# Swaps in a minibinder against FAD assembly factor SdhE

The target was FAD assembly factor SdhE from Alphaproteobacteria.

Target sequence: MDDTRRSKLKFRAWRRGFRELDLLMGSFADQSLESMSQDGLDEFERLLDVPDWEIFAWLVGQEPVPDKHKGPVLDQLIGFRYAPRGG

Starting binder sequence: GPEEERALRAYFARKVREVRGARTKREALAVKEEAYEEAKANGLKVDAMAFFDLLEMRHRIRELPQ

The predicted pose of the binder on its target:
Amino acid sequence: MDDTRRSKLKFRAWRRGFRELDLLMGSFADQSLESMSQDGLDEFERLLDVPDWEIFAWLVGQEPVPDKHKGPVLDQLIGFRYAPRGG
Amino acid sequence: GPEEERALRAYFARKVREVRGARTKREALAVKEEAYEEAKANGLKVDAMAFFDLLEMRHRIRELPQ
């Protein structure tokens, strides 16, 4: 069940429809979801439901994160250093 | 079109360089805010390079003194 959930979340992360956010969140998921607790997976799943423009503004630091969405997974995502060309 | 995309890439690359050359958070934040408004004005769908450039600006700003 956990493998199916993690695979589903990875797939969703790569398919938000906002290309660079797909690249960031999909890469983060590939790297991090295997080691996440169930609470972490719950948080990540909530983040996948956030509209692109809202999470964009949080990630680039233009808007504060609402208390409702604060959490350790978003903190990790904000600090995640994505390399667009892989190298 | 392709010419407009190239101009946007050059614009955001320039803004990243301006942030990298900034001496204070205040100076760099002004540059980033301008770049963010330009990204919004061009619609976030042309935003692939804008997103990572804005993210780079944010990471640099966190390193600067106030």
């Amino acid at each position: 069940m956990d493998d199916t959930r993690r695979s589903k979340l990875k797939f969703r992360a790569w398919r938000r429809g906002f290309r660079e956010l797909d690249l960031l969140m999909g890469s983060f998921a590939d790297q991090s979801l295997e080691s996440m607790s169930q609470d972490g997976l719950d948080e990540f799943e909530r983040l996948l439901d956030v509209p692109d423009w809202e999470i964009f503004a949080w990630l680039v630091g233009q808007e504060p994160v609402p208390d409702k969405h604060k959490g350790p997974v978003l903190d990790q995502l904000i600090g995640f250093r994505y390399a667009p060309r892989g190298g | 079109g392709p010419e407009e995309e190239r101009a946007l890439r050059a614009y955001f690359a320039r803004k990243v360089r301006e942030v990298r050359g900034a001496r204070t958070k205040r100076e760099a934040l002004a540059v980033k805010e301008e770049a963010y408004e330009e990204a919004k004005a061009n619609g976030l769908k042309v935003d692939a390079m804008a997103f990572f450039d804005l993210l780079e600006m944010r990471h640099r700003i966190r390193e600067l003194p106030q």

All structures and effects on binding described here were computed, and none was measured in an experiment.

## Proline in place of Ala48

The first mutant put proline in place of Ala48, which lay in the binder's third helix against the target's Glu20. Predicted affinity was essentially unchanged, so the starting design remained the template, the best design so far and the basis for the next swap. Proline kept the Glu20 contact and gained no other.

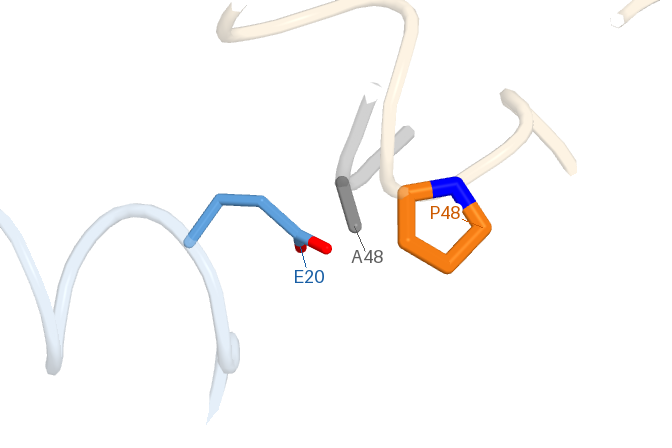
Proline in place of Ala48 near the target's Glu20, with the old side chain gray, the new one orange and the target blue. Each close-up shows one of several predicted models, with close polar atoms joined by dashes; the description keeps to bonds found in a majority of the models.

## Aspartate in place of Glu63

Glu63, late in helix 3, only grazed the target's Arg81. With aspartate in its place, the modelled interface deteriorated, and the swap was dropped. The mutant had no reliable pose. A shorter acid may reach the arginine less easily, but no contacts could confirm this.

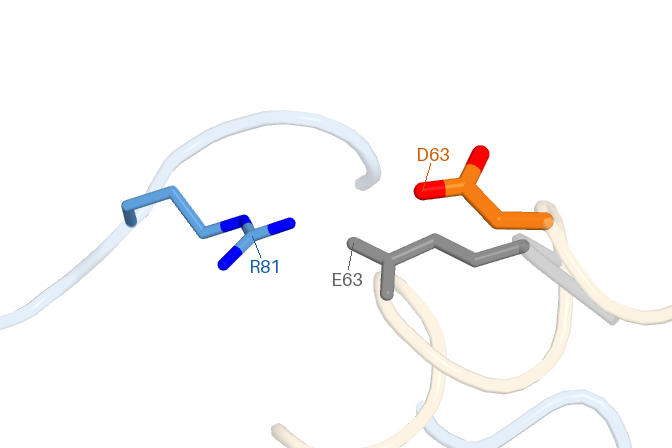
Aspartate in place of Glu63, overlaid on the template's pose beside the target's Arg81.

## Proline in place of Leu44 and glutamate in place of Arg62

Two helix 3 swaps came together: proline in place of Leu44, which rested on the target's Trp53 and Phe56, and glutamate in place of Arg62, which brushed its Ile78. Predicted affinity increased, and this mutant became the template.

Neither new residue made a lasting target contact. Elsewhere, the binder's Arg58 gained a hydrogen bond to the backbone of target Ile78, while binder Tyr36 lost touch with target Phe56. The benefit may have come from a small shift in fit, and neither swap could be credited alone.

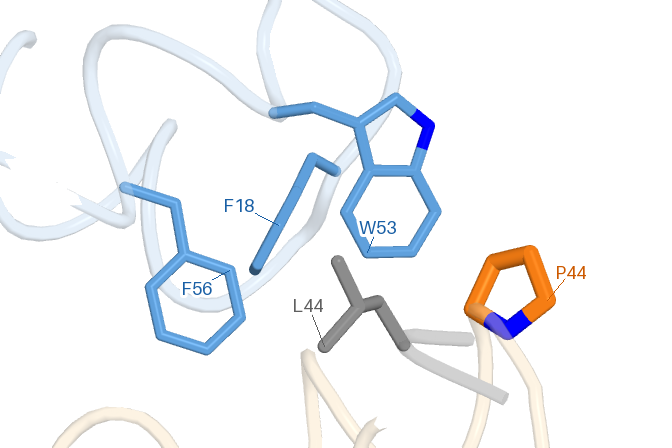
Proline in place of Leu44, with the target's Phe18, Trp53 and Phe56.

## Glutamate in place of Tyr36

In helix 2, Tyr36 leaned on the target's Val60 and Gln62. Glutamate in its place left predicted affinity about level, and the template stood. The new residue kept only Gln62. Meanwhile, binder His59 formed hydrogen bonds to the target's Arg81 and Ile78 backbone, and binder Glu63 made a salt bridge with that arginine. These gains may have offset the loss of the ring.

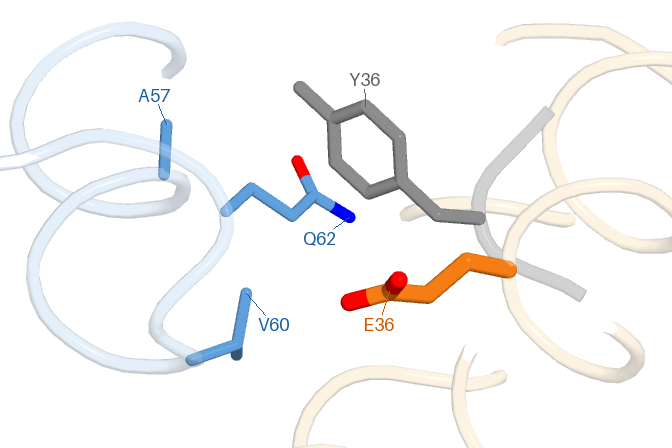
Glutamate in place of Tyr36, with the target's Ala57, Val60 and Gln62.

## Asparagine in place of Tyr36 and phenylalanine in place of Asp47

This mutant combined asparagine in place of Tyr36, the neighbor of target Val60 and Gln62, with phenylalanine in place of Asp47, which met target Phe56 from helix 3. The modelled interface deteriorated, and neither swap was kept.

Phenylalanine reached the target's Trp53, Phe56 and Gln62, while asparagine only skimmed Gln62. Hydrogen bonds from the binder's Arg58 and His59 were rearranged or added, and its Phe51 lost contact with target Leu21. The bulky new ring may have nudged the helix out of position, although the loss of tyrosine could also have been responsible.

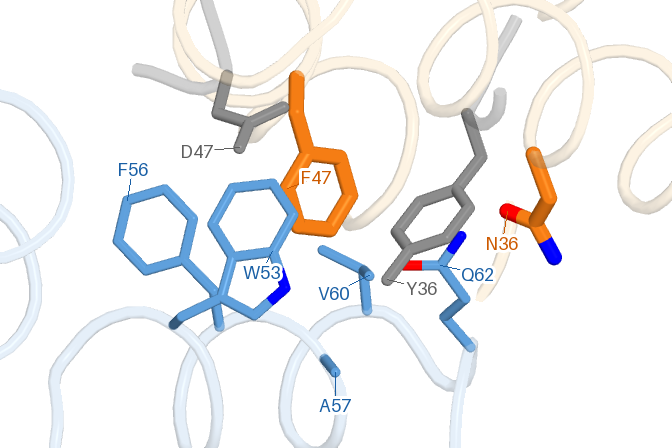
Phenylalanine in place of Asp47 and asparagine in place of Tyr36, with the target's Trp53, Phe56, Ala57, Val60 and Gln62.

## Arginine in place of Lys32

Lys32, in helix 2, donated a hydrogen bond to the backbone of the target's Val60. Predicted affinity decreased sharply with arginine in its place, and lysine stayed. No dependable pose emerged. Since the charge was preserved, the site may suit lysine's compact amine better than arginine's broad, flat tip.

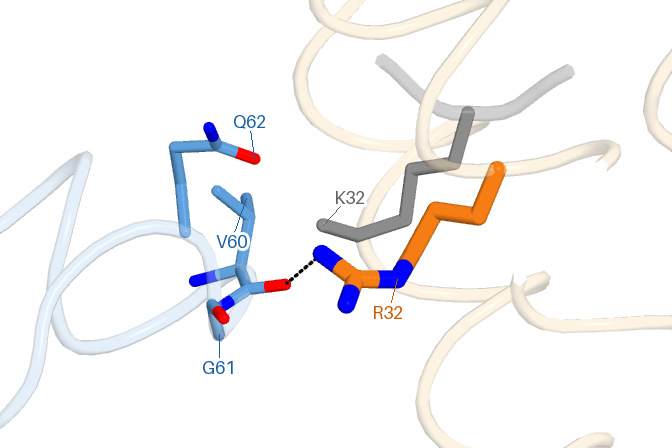
Arginine in place of Lys32, with the target's Val60, Gly61 and Gln62.

## Glutamine in place of His59

His59, in helix 3, lay against Arg81 in a target loop. With glutamine in its place, the modelled interface improved, and the swap entered the template. Glutamine kept the Arg81 contact and hydrogen-bonded to the backbone of target Phe80, while binder Glu63 gained a salt bridge with Arg81. A flexible amide plausibly suited the loop's exposed backbone in this setting.

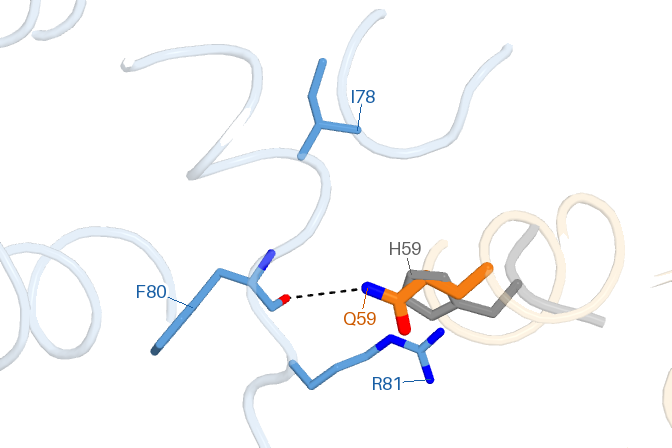
Glutamine in place of His59, with the target's Ile78, Phe80 and Arg81.

## Phenylalanine in place of Arg58

Arg58 extended from helix 3 across the target's Val60, Gly61 and Ile78. When phenylalanine took its place, the modelled interface deteriorated severely, and the swap was discarded. The mutant could not be placed with confidence. Arginine had hydrogen-bonded to the target backbone in earlier models, which suggested a need for reach and hydrogen bond donors that phenylalanine could not supply.

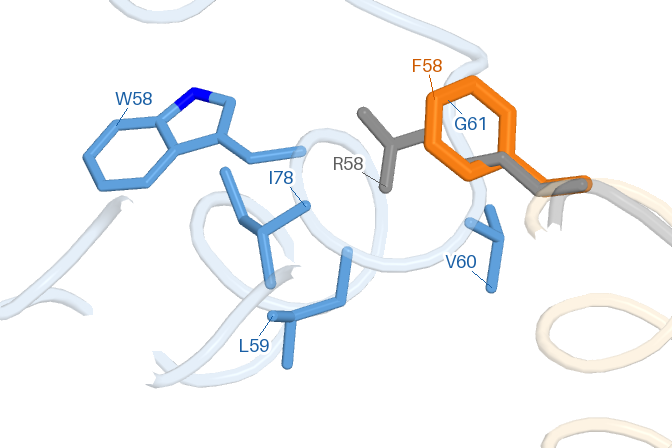
Phenylalanine in place of Arg58, overlaid on the template's pose with the target's Trp58, Leu59, Val60, Gly61 and Ile78.

## Methionine in place of Asp47

Methionine was tried in place of Asp47, whose charged side chain sat against the target's Phe56. Predicted affinity increased greatly, making this mutant the template. Methionine touched both Trp53 and Phe56 of the target, and binder Pro44 also settled against Trp53. A flexible, nonpolar chain probably covered these aromatic rings without the cost of stripping water from a carboxylate.

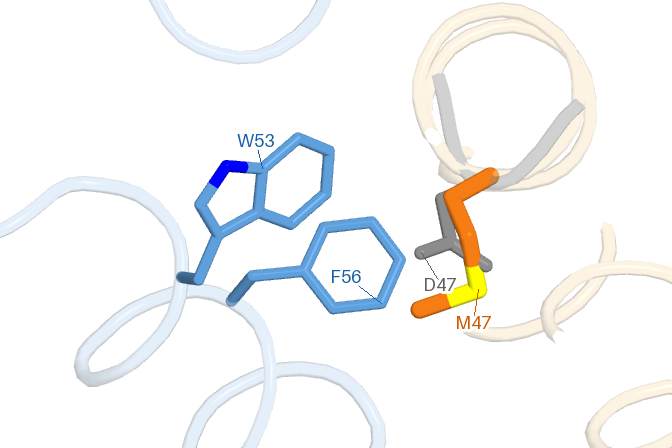
Methionine in place of Asp47, with the target's Trp53 and Phe56.

## Valine in place of Met47

The next mutant carried valine in place of Met47, which spanned the target's Trp53 and Phe56. Predicted affinity decreased, so methionine was retained. Valine still touched both rings, but binder Leu54 lost its contact with Phe56. Nonpolar character alone was apparently insufficient: valine is shorter, branches near the backbone and is less favorable in a helix.

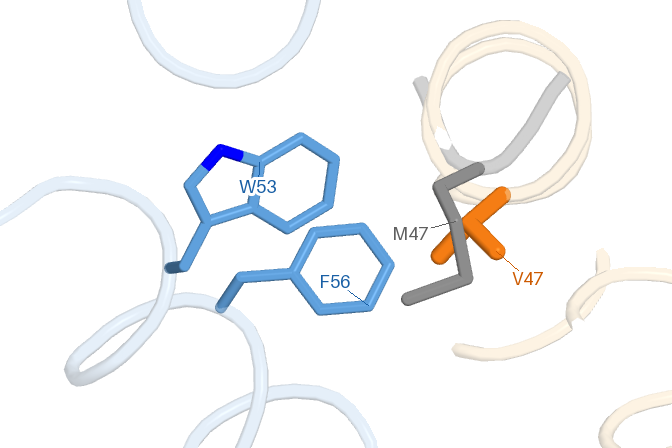
Valine in place of Met47, with the target's Trp53 and Phe56.

## Lysine in place of Ala48

In this template, Ala48 touched Phe18 in a target loop. The modelled interface improved with lysine in its place, and the swap was carried forward. Lysine kept Phe18 and also reached target Trp53, although binder Leu54 lost target Phe56. Its long hydrocarbon stem likely covered aromatic surface beyond the reach of alanine or proline. No salt bridge to the target's nearby Glu20 appeared.

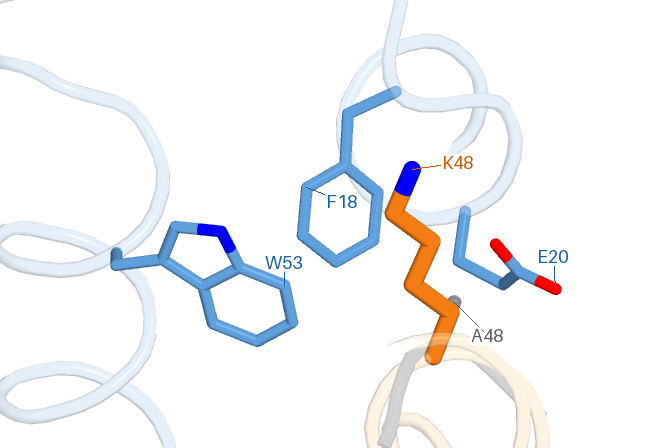
Lysine in place of Ala48, with the target's Phe18, Glu20 and Trp53.

## Arginine in place of Glu37

Glu37, in helix 2, had no persistent contact with the target. Arginine in its place made no appreciable difference to predicted affinity and was not adopted. It found no partner on the target either, which probably explained why reversing the charge mattered so little.

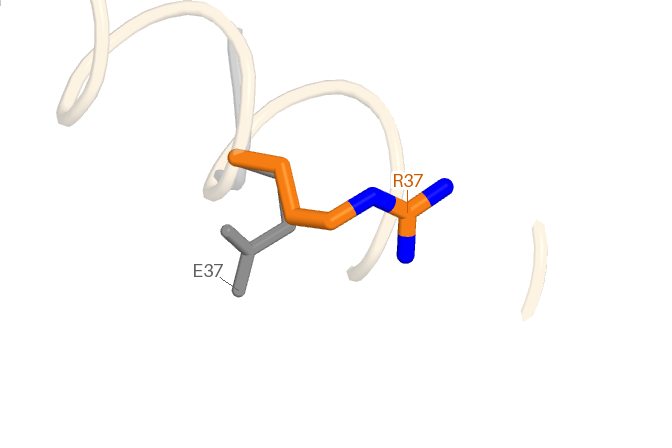
Arginine in place of Glu37, with no target residue near enough to be drawn.

## Asparagine in place of Leu55

Asparagine was put in place of Leu55, a helix 3 residue nestled against the target's Leu24 and Leu59. Predicted affinity held roughly steady, and the template kept leucine. Asparagine made only glancing contact with target Leu59 and Val60. Binder Gln59 gained a hydrogen bond to the backbone of target Ile78, and binder Arg58 lost target Gly61. The added bond may have compensated for the looser packing.

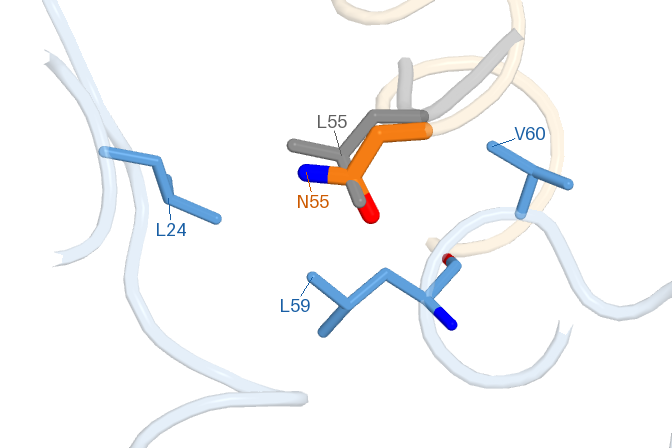
Asparagine in place of Leu55, with the target's Leu24, Leu59 and Val60.

## Histidine in place of Gln59

Histidine was restored in place of Gln59, which hydrogen-bonded to the target's Phe80 backbone and rested on its Arg81. The modelled interface fared about the same, and glutamine remained. Histidine hydrogen-bonded to the target's Arg81 and Ile78 backbone. Binder Arg58 traded its backbone bond with target Ile78 for one with target Trp58, and binder Leu55 lost target Leu59. Glutamine's earlier advantage thus seemed to depend on the surrounding sequence, in a way the contacts did not fully explain.

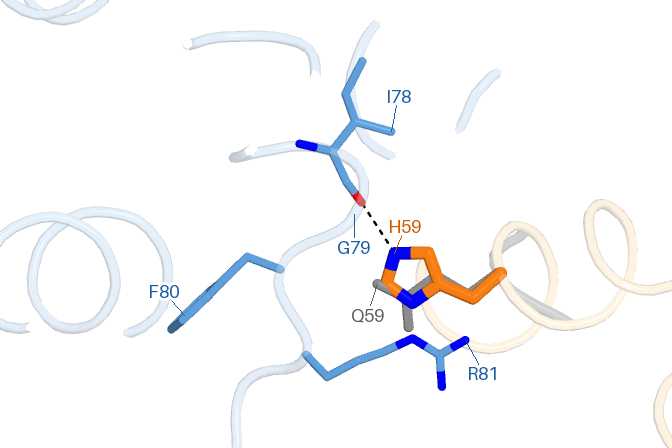
Histidine in place of Gln59, with the target's Ile78, Gly79, Phe80 and Arg81.

## Isoleucine in place of Lys32 and proline in place of Leu54

This mutant paired isoleucine in place of Lys32, which hydrogen-bonded to the target's Val60 backbone, with proline in place of Leu54, which touched the same valine. Predicted affinity decreased steeply, and both swaps were rejected. There was no trustworthy pose. Isoleucine's side chain cannot donate a hydrogen bond, and proline may have distorted the middle of helix 3, so either or both could have caused the loss.

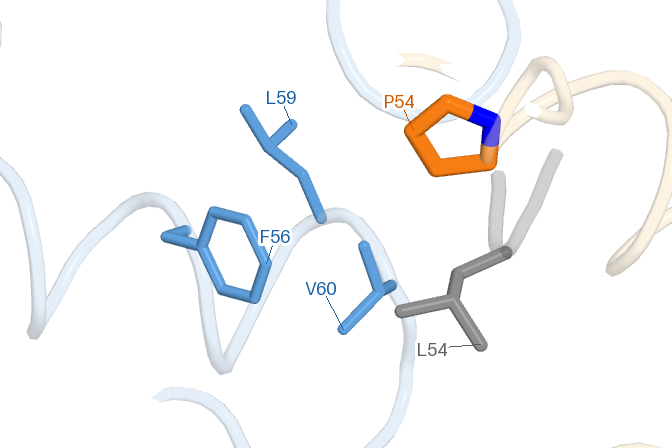
Proline in place of Leu54, overlaid on the template's pose with the target's Phe56, Leu59 and Val60.

## Phenylalanine in place of Leu54

Phenylalanine was then tried in place of Leu54, still seated against the target's Val60. Predicted affinity hardly moved, and the template was unchanged. The ring kept that contact, and binder Leu55 also reached Val60. The position appeared to have room for a larger nonpolar group without rewarding it.

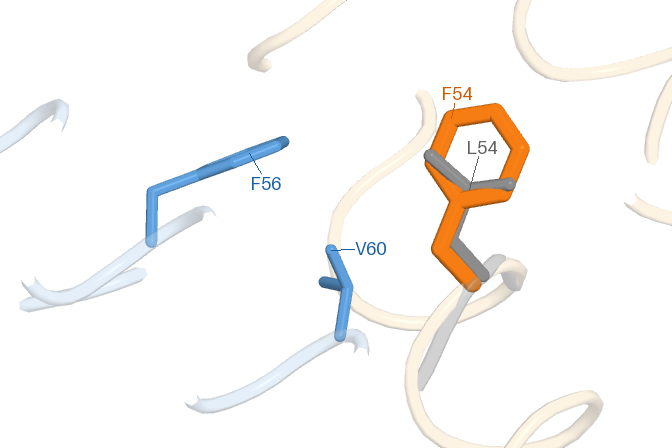
Phenylalanine in place of Leu54, with the target's Phe56 and Val60.

## The design with Pro44, Met47, Lys48, Gln59 and Glu62

The best design overall carried proline in place of Leu44, methionine in place of Asp47, lysine in place of Ala48, glutamine in place of His59 and glutamate in place of Arg62. Its interface was modelled with confidence, and its predicted affinity was far above that of the starting binder.

Final binder sequence: GPEEERALRAYFARKVREVRGARTKREALAVKEEAYEEAKANGPKVMKMAFFDLLEMRQRIEELPQ

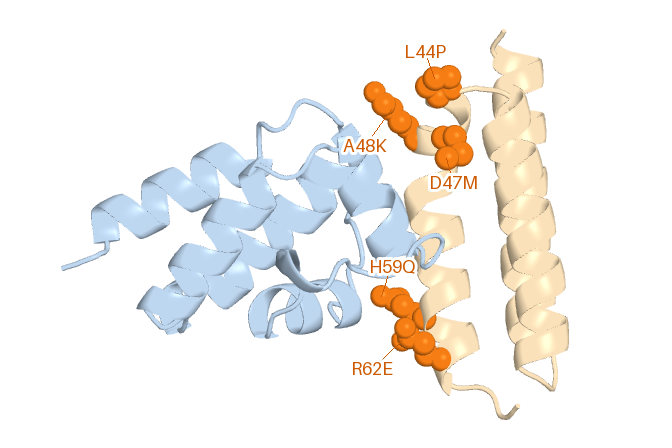
The whole final complex, with the target pale blue, the binder pale orange and the side chains that differ from the start as orange spheres.

## What the predictions favored against SdhE

The predictions favored a binder helix presenting nonpolar side chains to the target's helices. Binder Phe51 lay at the center, against the target's Glu20, Leu21, Leu24, Phe56, Leu59 and Val60, while binder Phe52 met its Glu20, Leu23 and Tyr82. Neither was swapped, so their importance was inferred from contacts alone. The target's aromatic patch of Phe18, Trp53 and Phe56 favored long, flexible side chains: methionine over aspartate or valine at binder position 47, and lysine over alanine at 48.

Around this core, the models favored polar groups able to reach the target backbone, with binder Lys32 bonding to target Val60, and binder Arg58 to target Leu59 and Ile78. The target's Arg81 loop suited a hydrogen-bonding residue at binder position 59, where glutamine matched or bettered histidine, and glutamate at 63 for a salt bridge.

Binder positions 36, 37, 54 and 55 each tolerated a single swap without gain, and Pro44 and Glu62 were supported only as a pair. The predictions argued against an aromatic ring in place of Arg58, against combining Asn36 with Phe47 or Ile32 with Pro54, and against assuming that a swap is safe because it preserves charge, since predicted affinity decreased with both arginine at 32 and aspartate at 63.